Antibody variants against Cas2

The target is the bacterial CRISPR-associated endoribonuclease Cas2: MLLVAYDISNNKLRTKFAKFLEKFGGRLQYSVFEITNSKRVLDIVLAEIEGEFADRFAQTDSIIIFNMSKQCKMTKFGYAKNSDEDLIII

The starting antibody Fv has heavy (HC) and light (LC) chains, each numbered sequentially: VH: QVQLVQSGAEVKKPGSSVKVSCKASGGTLSTFFVSWVRQAPGQGLEYLGYIFLLFGHTNYNEKFKGRVTITADKSTSTAYMELSSLRSEDTAVYYCARELYSKEDGIITIDVWGQGTMVTVSS VL: DVVMTQSPLSLPVTLGQPASISCRSSQSLVNTQGNSLLNWFQQRPGQSPRRLIYKASNLDSGVPDRFSGSGSGTDFTLKISRVEAEDVGVYYCMQSLHDPETFGQGTKLEIK

This is the structural model for those sequences.
Amino acid sequence: MLLVAYDISNNKLRTKFAKFLEKFGGRLQYSVFEITNSKRVLDIVLAEIEGEFADRFAQTDSIIIFNMSKQCKMTKFGYAKNSDEDLIII
Amino acid sequence: QVQLVQSGAEVKKPGSSVKVSCKASGGTLSTFFVSWVRQAPGQGLEYLGYIFLLFGHTNYNEKFKGRVTITADKSTSTAYMELSSLRSEDTAVYYCARELYSKEDGIITIDVWGQGTMVTVSS
Amino acid sequence: DVVMTQSPLSLPVTLGQPASISCRSSQSLVNTQGNSLLNWFQQRPGQSPRRLIYKASNLDSGVPDRFSGSGSGTDFTLKISRVEAEDVGVYYCMQSLHDPETFGQGTKLEIK
């Protein structure tokens, strides 16, 4: 499983990145995606980050990709996963 | 449109190596994989591995136990496949193929094949 | 590795008659967007493979509309509504979701 976590301050850039990630997986949280664990997919994600996103980052912006083993266990609390919706629960 | 042109047929002895080239023309290489597939006479298609040209990242079929090496030269838009320690069962047509990423649907798949390179391994 | 199983392996067909080729995957080929990543290739005698269909049912550019693909998940079918002499060759399914990519055994279509 590939886990992509990001902190992108610009709203348009953040939305563009989320829509890009949705092609390969689903949103776990507002800025956390689970994507297909494929070396080809990883190469495309890295290429798009370098070519379309990284040059537009503010100093506080970041993307972290974790390559999780199959022994990794995920435990979830709270509300059901949302795909394209920005659900805020106050 | 992209065309893949491969190097010519080769005759090799057992234990030697072969290096097949695959030149891409008529396209952009920014999100472009070159895959290698072989076909023994009268047999099906067998995947060997790929190179992602932008970063030079490779992935190989474990069946070949490190006998296959895939490289590329971005300046000439050419990929290479080298198979070492050749055996008679390595006699096959070797194809390169482009795998293209479609930004619209996020799909990566083979869309264009080279003409093939016959490699004959005989003593 | 994902095993792709084709049937039949040999398919003699009379000109002008329909043909049908089955492909079964050992694992689901459905991606997170609901697309089945199953491709069909045609290899005419002495030629390299040519893509006919991608995403199980999408006809590639320049492929005659007598070719169609159907199925989802693990079971897929390639159909030729009316076989022509130029359709002679070997047909392969290939999955492109799981690493490594894998091919079916091939189905040899012949005119009887």

No experiment stands behind these structures or binding outcomes; all are computed predictions.

What is HC Ile108→Val + LC Asp99→Pro likely to do to binding? In the starting design, HC Ile108 rests against Arg40, Val41 and Ile44 (residues without HC or LC are the target's), while LC Asp99 hydrogen-bonds to Ser38 and the Lys39 backbone and salt-bridges Arg40. Predicted binding falls, so the start remains the reference, the best design so far. In an altered pose, valine reaches only Arg40 and proline only Lys39. Lost packing and lost charge pairing could both contribute.

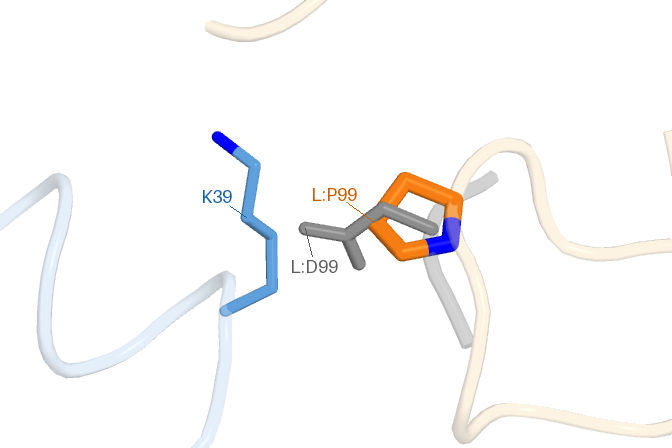
LC Asp99→Pro near Lys39, with the old binder overlaid on the new pose, the old side chain gray, the new orange and the target blue. The close-ups each come from a single predicted structure, whose polar contacts are dashed; the discussion ignores those that don't recur across predictions.

Would HC Tyr101→Asn + LC Ser96→Glu disrupt binding? The tyrosine lies against Phe24 and Ile44, and the serine's backbone hydrogen-bonds to Arg40. Yes, predicted binding is far worse. No reliable pose emerges, so contacts cannot explain the loss.

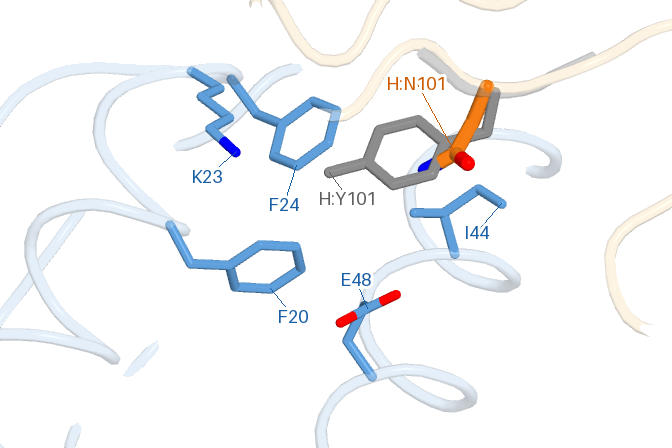
HC Tyr101→Asn, overlaid on the earlier pose near Phe24 and Ile44.

Is HC Thr31→Arg + HC Leu53→Pro expected to keep, gain or lose binding? The threonine grazes Ile44, and the leucine has no lasting target contact. This variant is predicted to gain binding and becomes the reference. Arginine bonds to the Ala47 backbone and salt-bridges Glu50, while proline stays off the target. Reaching the acidic helix plausibly helps, although proline may contribute by shaping its loop.

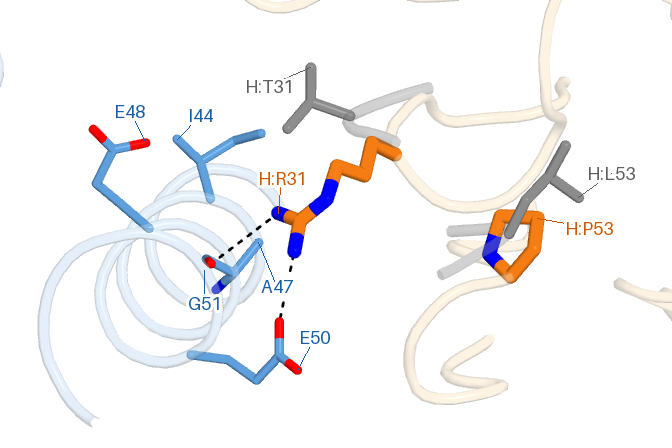
HC Thr31→Arg + HC Leu53→Pro, shown with Ala47, Glu48 and Glu50.

Would I regret ordering HC Gly106→Met + LC Glu101→His? The glycine skims Lys23 and Phe24, and the glutamate salt-bridges Arg40. No, predicted binding improves, and both mutations enter the reference. Methionine settles against Lys23 and Phe24, and histidine hydrogen-bonds to Arg40. Either could help; with HC Glu99 and LC Asp99 already beside Arg40, a third acid may be unnecessary.

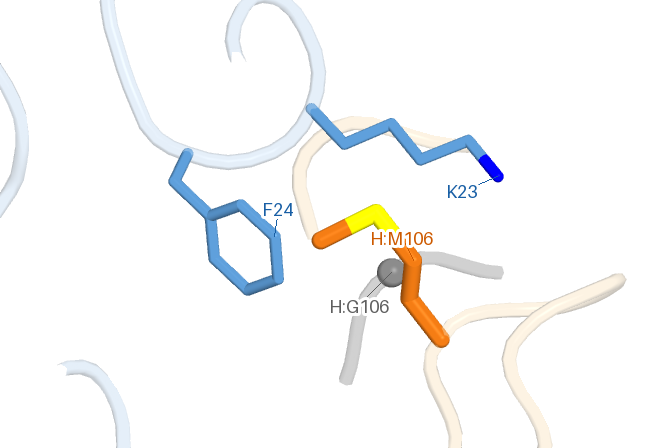
HC Gly106→Met beside Lys23 and Phe24.

What should we expect from HC Phe55→Val + HC Tyr101→Arg? The phenylalanine covers Leu46 and Ala47, and the tyrosine touches Ile44. Predicted binding drops sharply. Valine retains only Leu46, and arginine meets Ala47 and pairs with Glu48, which loses its bridge to HC Lys103. The variant seems to sacrifice aromatic packing while merely exchanging one salt bridge for another.

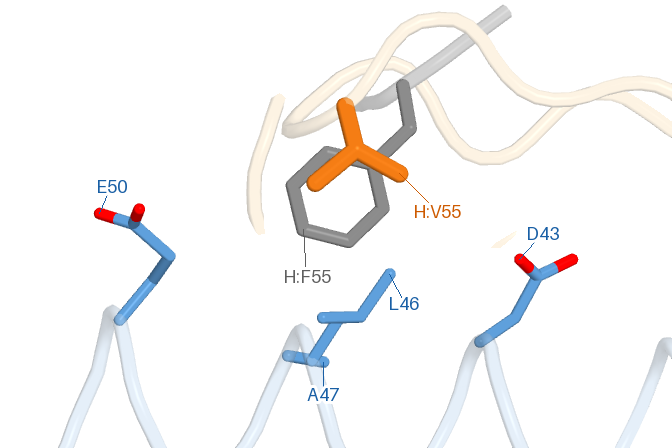
HC Phe55→Val near Leu46 and Ala47.

Would HC Met106→Gly + LC Thr32→Val disturb binding? The methionine leans on Lys23 and Phe24, and the threonine bonds to the Lys23 backbone. No, modelled binding is about the same, and the reference stays. Glycine loses contact, but valine meets Lys23, Phe24 and Gly25, and HC Tyr101 regains Phe24, possibly compensating.

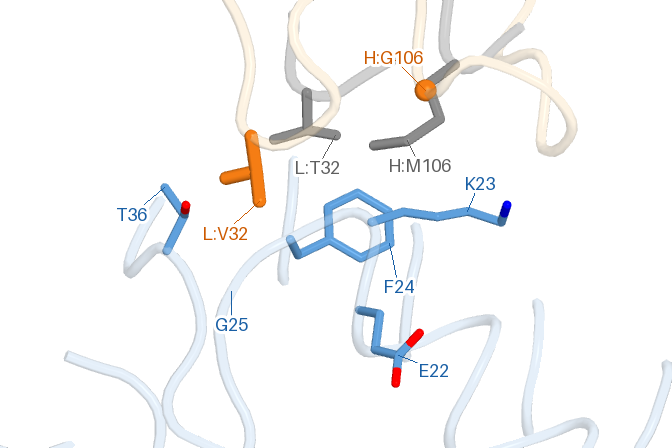
LC Thr32→Val + HC Met106→Gly around Lys23, Phe24 and Gly25.

Should HC Arg31→Thr + HC His57→Ser keep, gain or lose binding? The arginine holds Glu50 and the Ala47 backbone, while the histidine both touches and hydrogen-bonds to Asp43. It is expected to lose binding. Threonine makes no lasting contact, and serine keeps the Asp43 bond without the packing. Both shorter side chains engage less of the helix, which probably accounts for the decline.

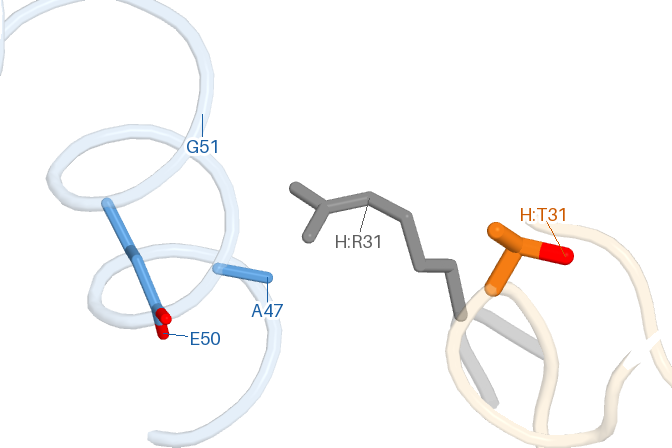
HC Arg31→Thr near Ala47, Glu50 and Gly51.

Is HC Tyr101→Trp + LC His101→Phe something I'd regret ordering? The tyrosine contacts Ile44, and the histidine hydrogen-bonds to Arg40. Not really; predicted binding is essentially unchanged, and the reference is kept. Tryptophan still meets Ile44, and phenylalanine lies against Arg40, suggesting that both positions accept other rings.

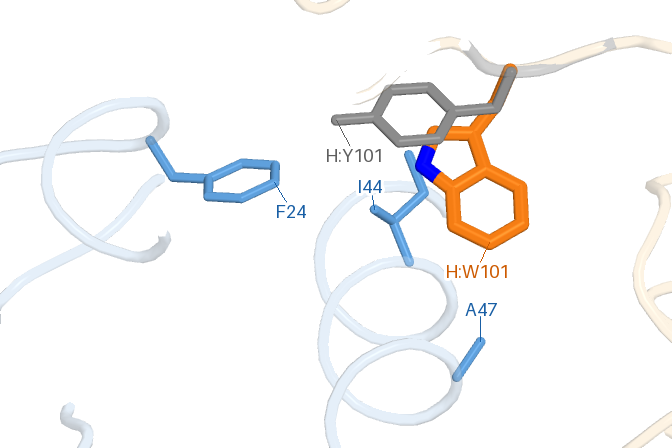
HC Tyr101→Trp with Phe24, Ile44 and Ala47.

How is HC Tyr50→Leu + HC Tyr101→Trp likely to affect binding? HC Tyr50 presses against Arg40 and bonds to its backbone, while HC Tyr101 touches Ile44. Binding is predicted to weaken. Leucine keeps the packing but loses the bond, and tryptophan contacts Ile44 and Ala47 and bonds to Glu48. Since the previous variant tolerates this tryptophan, suspicion falls on losing HC Tyr50.

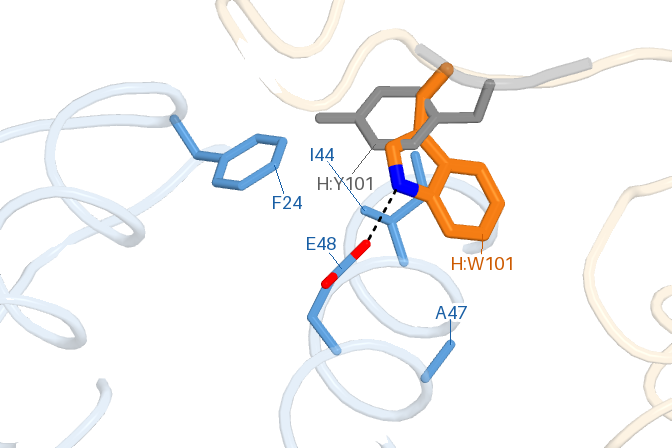
HC Tyr101→Trp with Ile44, Ala47 and Glu48.

Would HC Phe33→Trp + HC Tyr50→Glu disrupt binding? The phenylalanine spans Arg40, Asp43 and Ile44, and the tyrosine holds Arg40. Yes, computed binding worsens. Tryptophan adds a hydrogen bond to Asp43 and glutamate salt-bridges Arg40, but the bonds from HC Tyr47 and HC Tyr50 to Arg40 disappear, as does HC His57's packing against Asp43. The new polar links apparently fail to repay those losses.

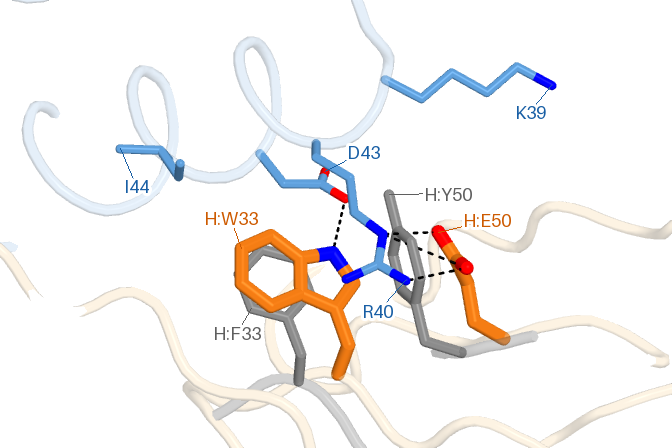
HC Phe33→Trp + HC Tyr50→Glu around Arg40, Asp43 and Ile44.

Is binding likely to hold, rise or fall with HC Tyr50→Glu + LC Asp99→Asn? Both original residues lie against Arg40, the tyrosine adding a hydrogen bond and the aspartate a salt bridge. It is predicted to fall steeply. Glutamate pairs with Arg40, asparagine hardly reaches it, and HC Tyr47 again loses its bond. An acid's placement around Arg40 seems to matter as well as its charge.

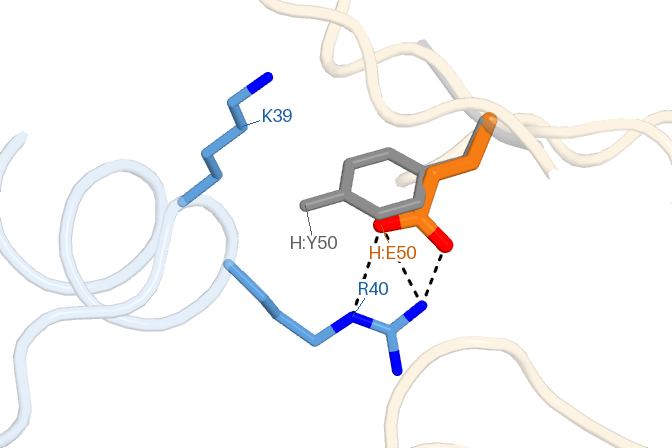
HC Tyr50→Glu beside Lys39 and Arg40.

Would I be sorry to order HC Phe33→Asn + LC Asp99→Ala? The phenylalanine covers Arg40, Asp43 and Ile44, and the aspartate pairs with Arg40. Probably; predicted binding is much worse. The pose is too uncertain to assign contacts, though removing two partners of Arg40 together is a plausible cause.

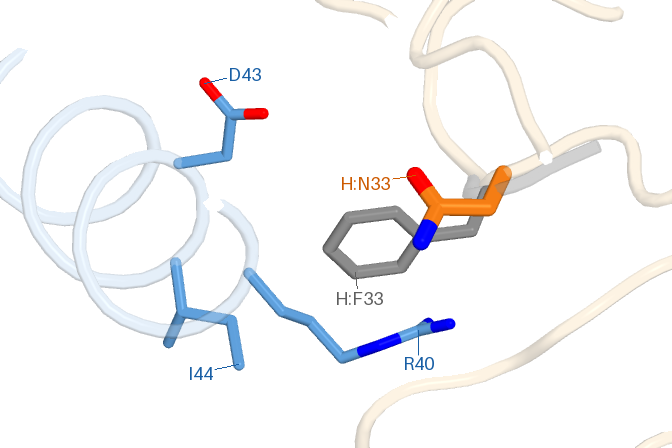
HC Phe33→Asn, overlaid on the earlier pose near Arg40, Asp43 and Ile44.

What is HC Leu29→Ser + HC Met106→Gly likely to do? The leucine has no persistent target contact, and the methionine rests on Lys23 and Phe24. Predicted binding improves, making this the reference. Serine stays off the target, and glycine only brushes Lys23 and Phe24. Elsewhere, HC Arg31 switches from Glu50 to Glu48, and HC Phe52 regains Ile44. Loop adjustment may be responsible, as the mutated residues' own contacts do not explain the gain.

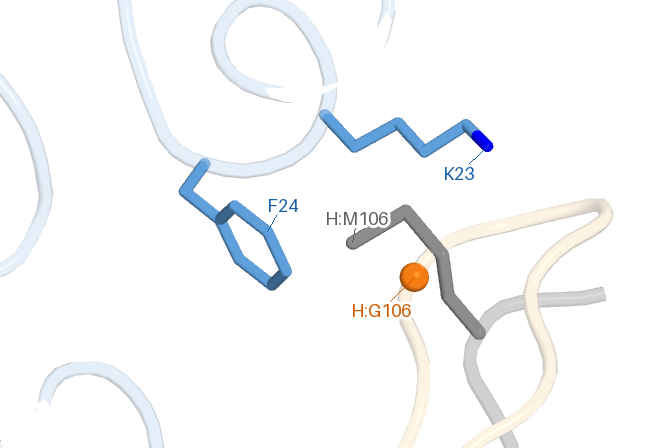
HC Met106→Gly beside Lys23 and Phe24.

Would HC Tyr101→Met + HC Lys103→Gln impair binding? The tyrosine spans Phe24 and Ile44, and the lysine salt-bridges Glu48. Yes, modelled binding declines. Methionine keeps only Phe24, and glutamine hydrogen-bonds to Lys23. Those neutral bonds may be a poor exchange for the charge pair and Ile44 contact.

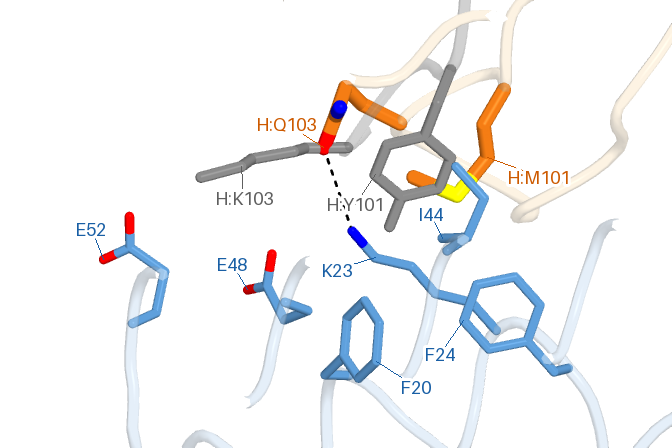
HC Tyr101→Met + HC Lys103→Gln among Lys23, Phe24, Ile44 and Glu48.

Is HC Phe52→Arg + HC Ile108→Gln expected to keep, gain or lose binding? The phenylalanine lies across Asp43, Ile44 and Ala47, and the isoleucine touches Arg40. A large loss is predicted, with no dependable pose to inspect. Polar side chains may be ill suited to these packing positions, though neither mutation is tested alone.

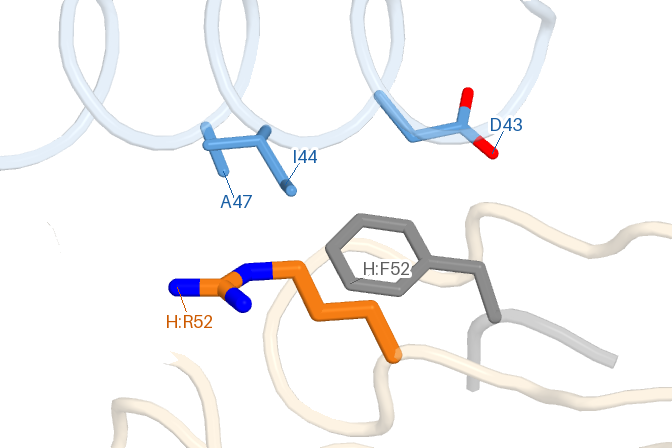
HC Phe52→Arg with Asp43, Ile44 and Ala47.

Might I regret ordering HC Thr58→Trp + HC Glu104→Trp? The threonine only grazes Lys39, and the glutamate Lys23. Probably; predicted binding gets worse. Both tryptophans remain marginal, while HC Arg31 returns to Glu50 and gives up packing against Ala47 and Glu48. That shift may matter, but the local contacts offer no clear explanation.

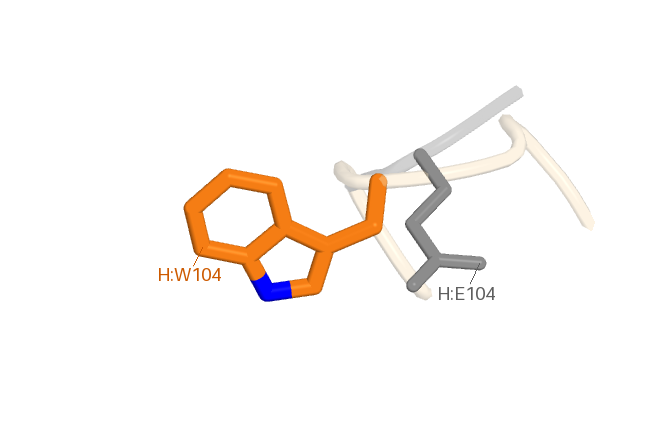
HC Glu104→Trp, with no target residue close enough to draw.

The best design overall carries HC Leu29→Ser + HC Thr31→Arg + HC Leu53→Pro + LC Glu101→His. Its interface is confidently modelled, and its predicted binding ranks far above the start: VH: QVQLVQSGAEVKKPGSSVKVSCKASGGTSSRFFVSWVRQAPGQGLEYLGYIFPLFGHTNYNEKFKGRVTITADKSTSTAYMELSSLRSEDTAVYYCARELYSKEDGIITIDVWGQGTMVTVSS VL: DVVMTQSPLSLPVTLGQPASISCRSSQSLVNTQGNSLLNWFQQRPGQSPRRLIYKASNLDSGVPDRFSGSGSGTDFTLKISRVEAEDVGVYYCMQSLHDPHTFGQGTKLEIK

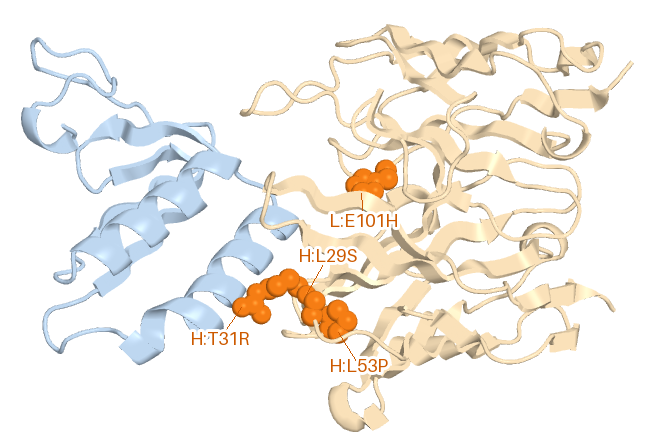
The whole final complex, with Cas2 pale blue, the antibody pale orange and side chains that differ from the start as orange spheres.

The predictions favor a binder that surrounds Arg40 and covers the helix running on through Asp43, Ile44, Leu46 and Ala47. Around Arg40, that means acids at HC 99 and LC 99, tyrosines at HC 47 and HC 50, and isoleucine at HC 108; LC 101 can carry histidine or phenylalanine. Along the helix, they favor phenylalanines at HC 33, HC 52 and HC 55, histidine at HC 57 facing Asp43, and a large aromatic at HC 101 against Ile44. Positive side chains at HC 31 and HC 103 suit the acidic patch of Glu48 and Glu50.

The predictions discourage replacing those rings with small or charged residues, moving an acid from LC 99 to HC 50, or adding peripheral bulk at HC 58 and HC 104, while HC 106 needs no large side chain. Because every variant pairs two mutations, these preferences for individual positions remain inferences.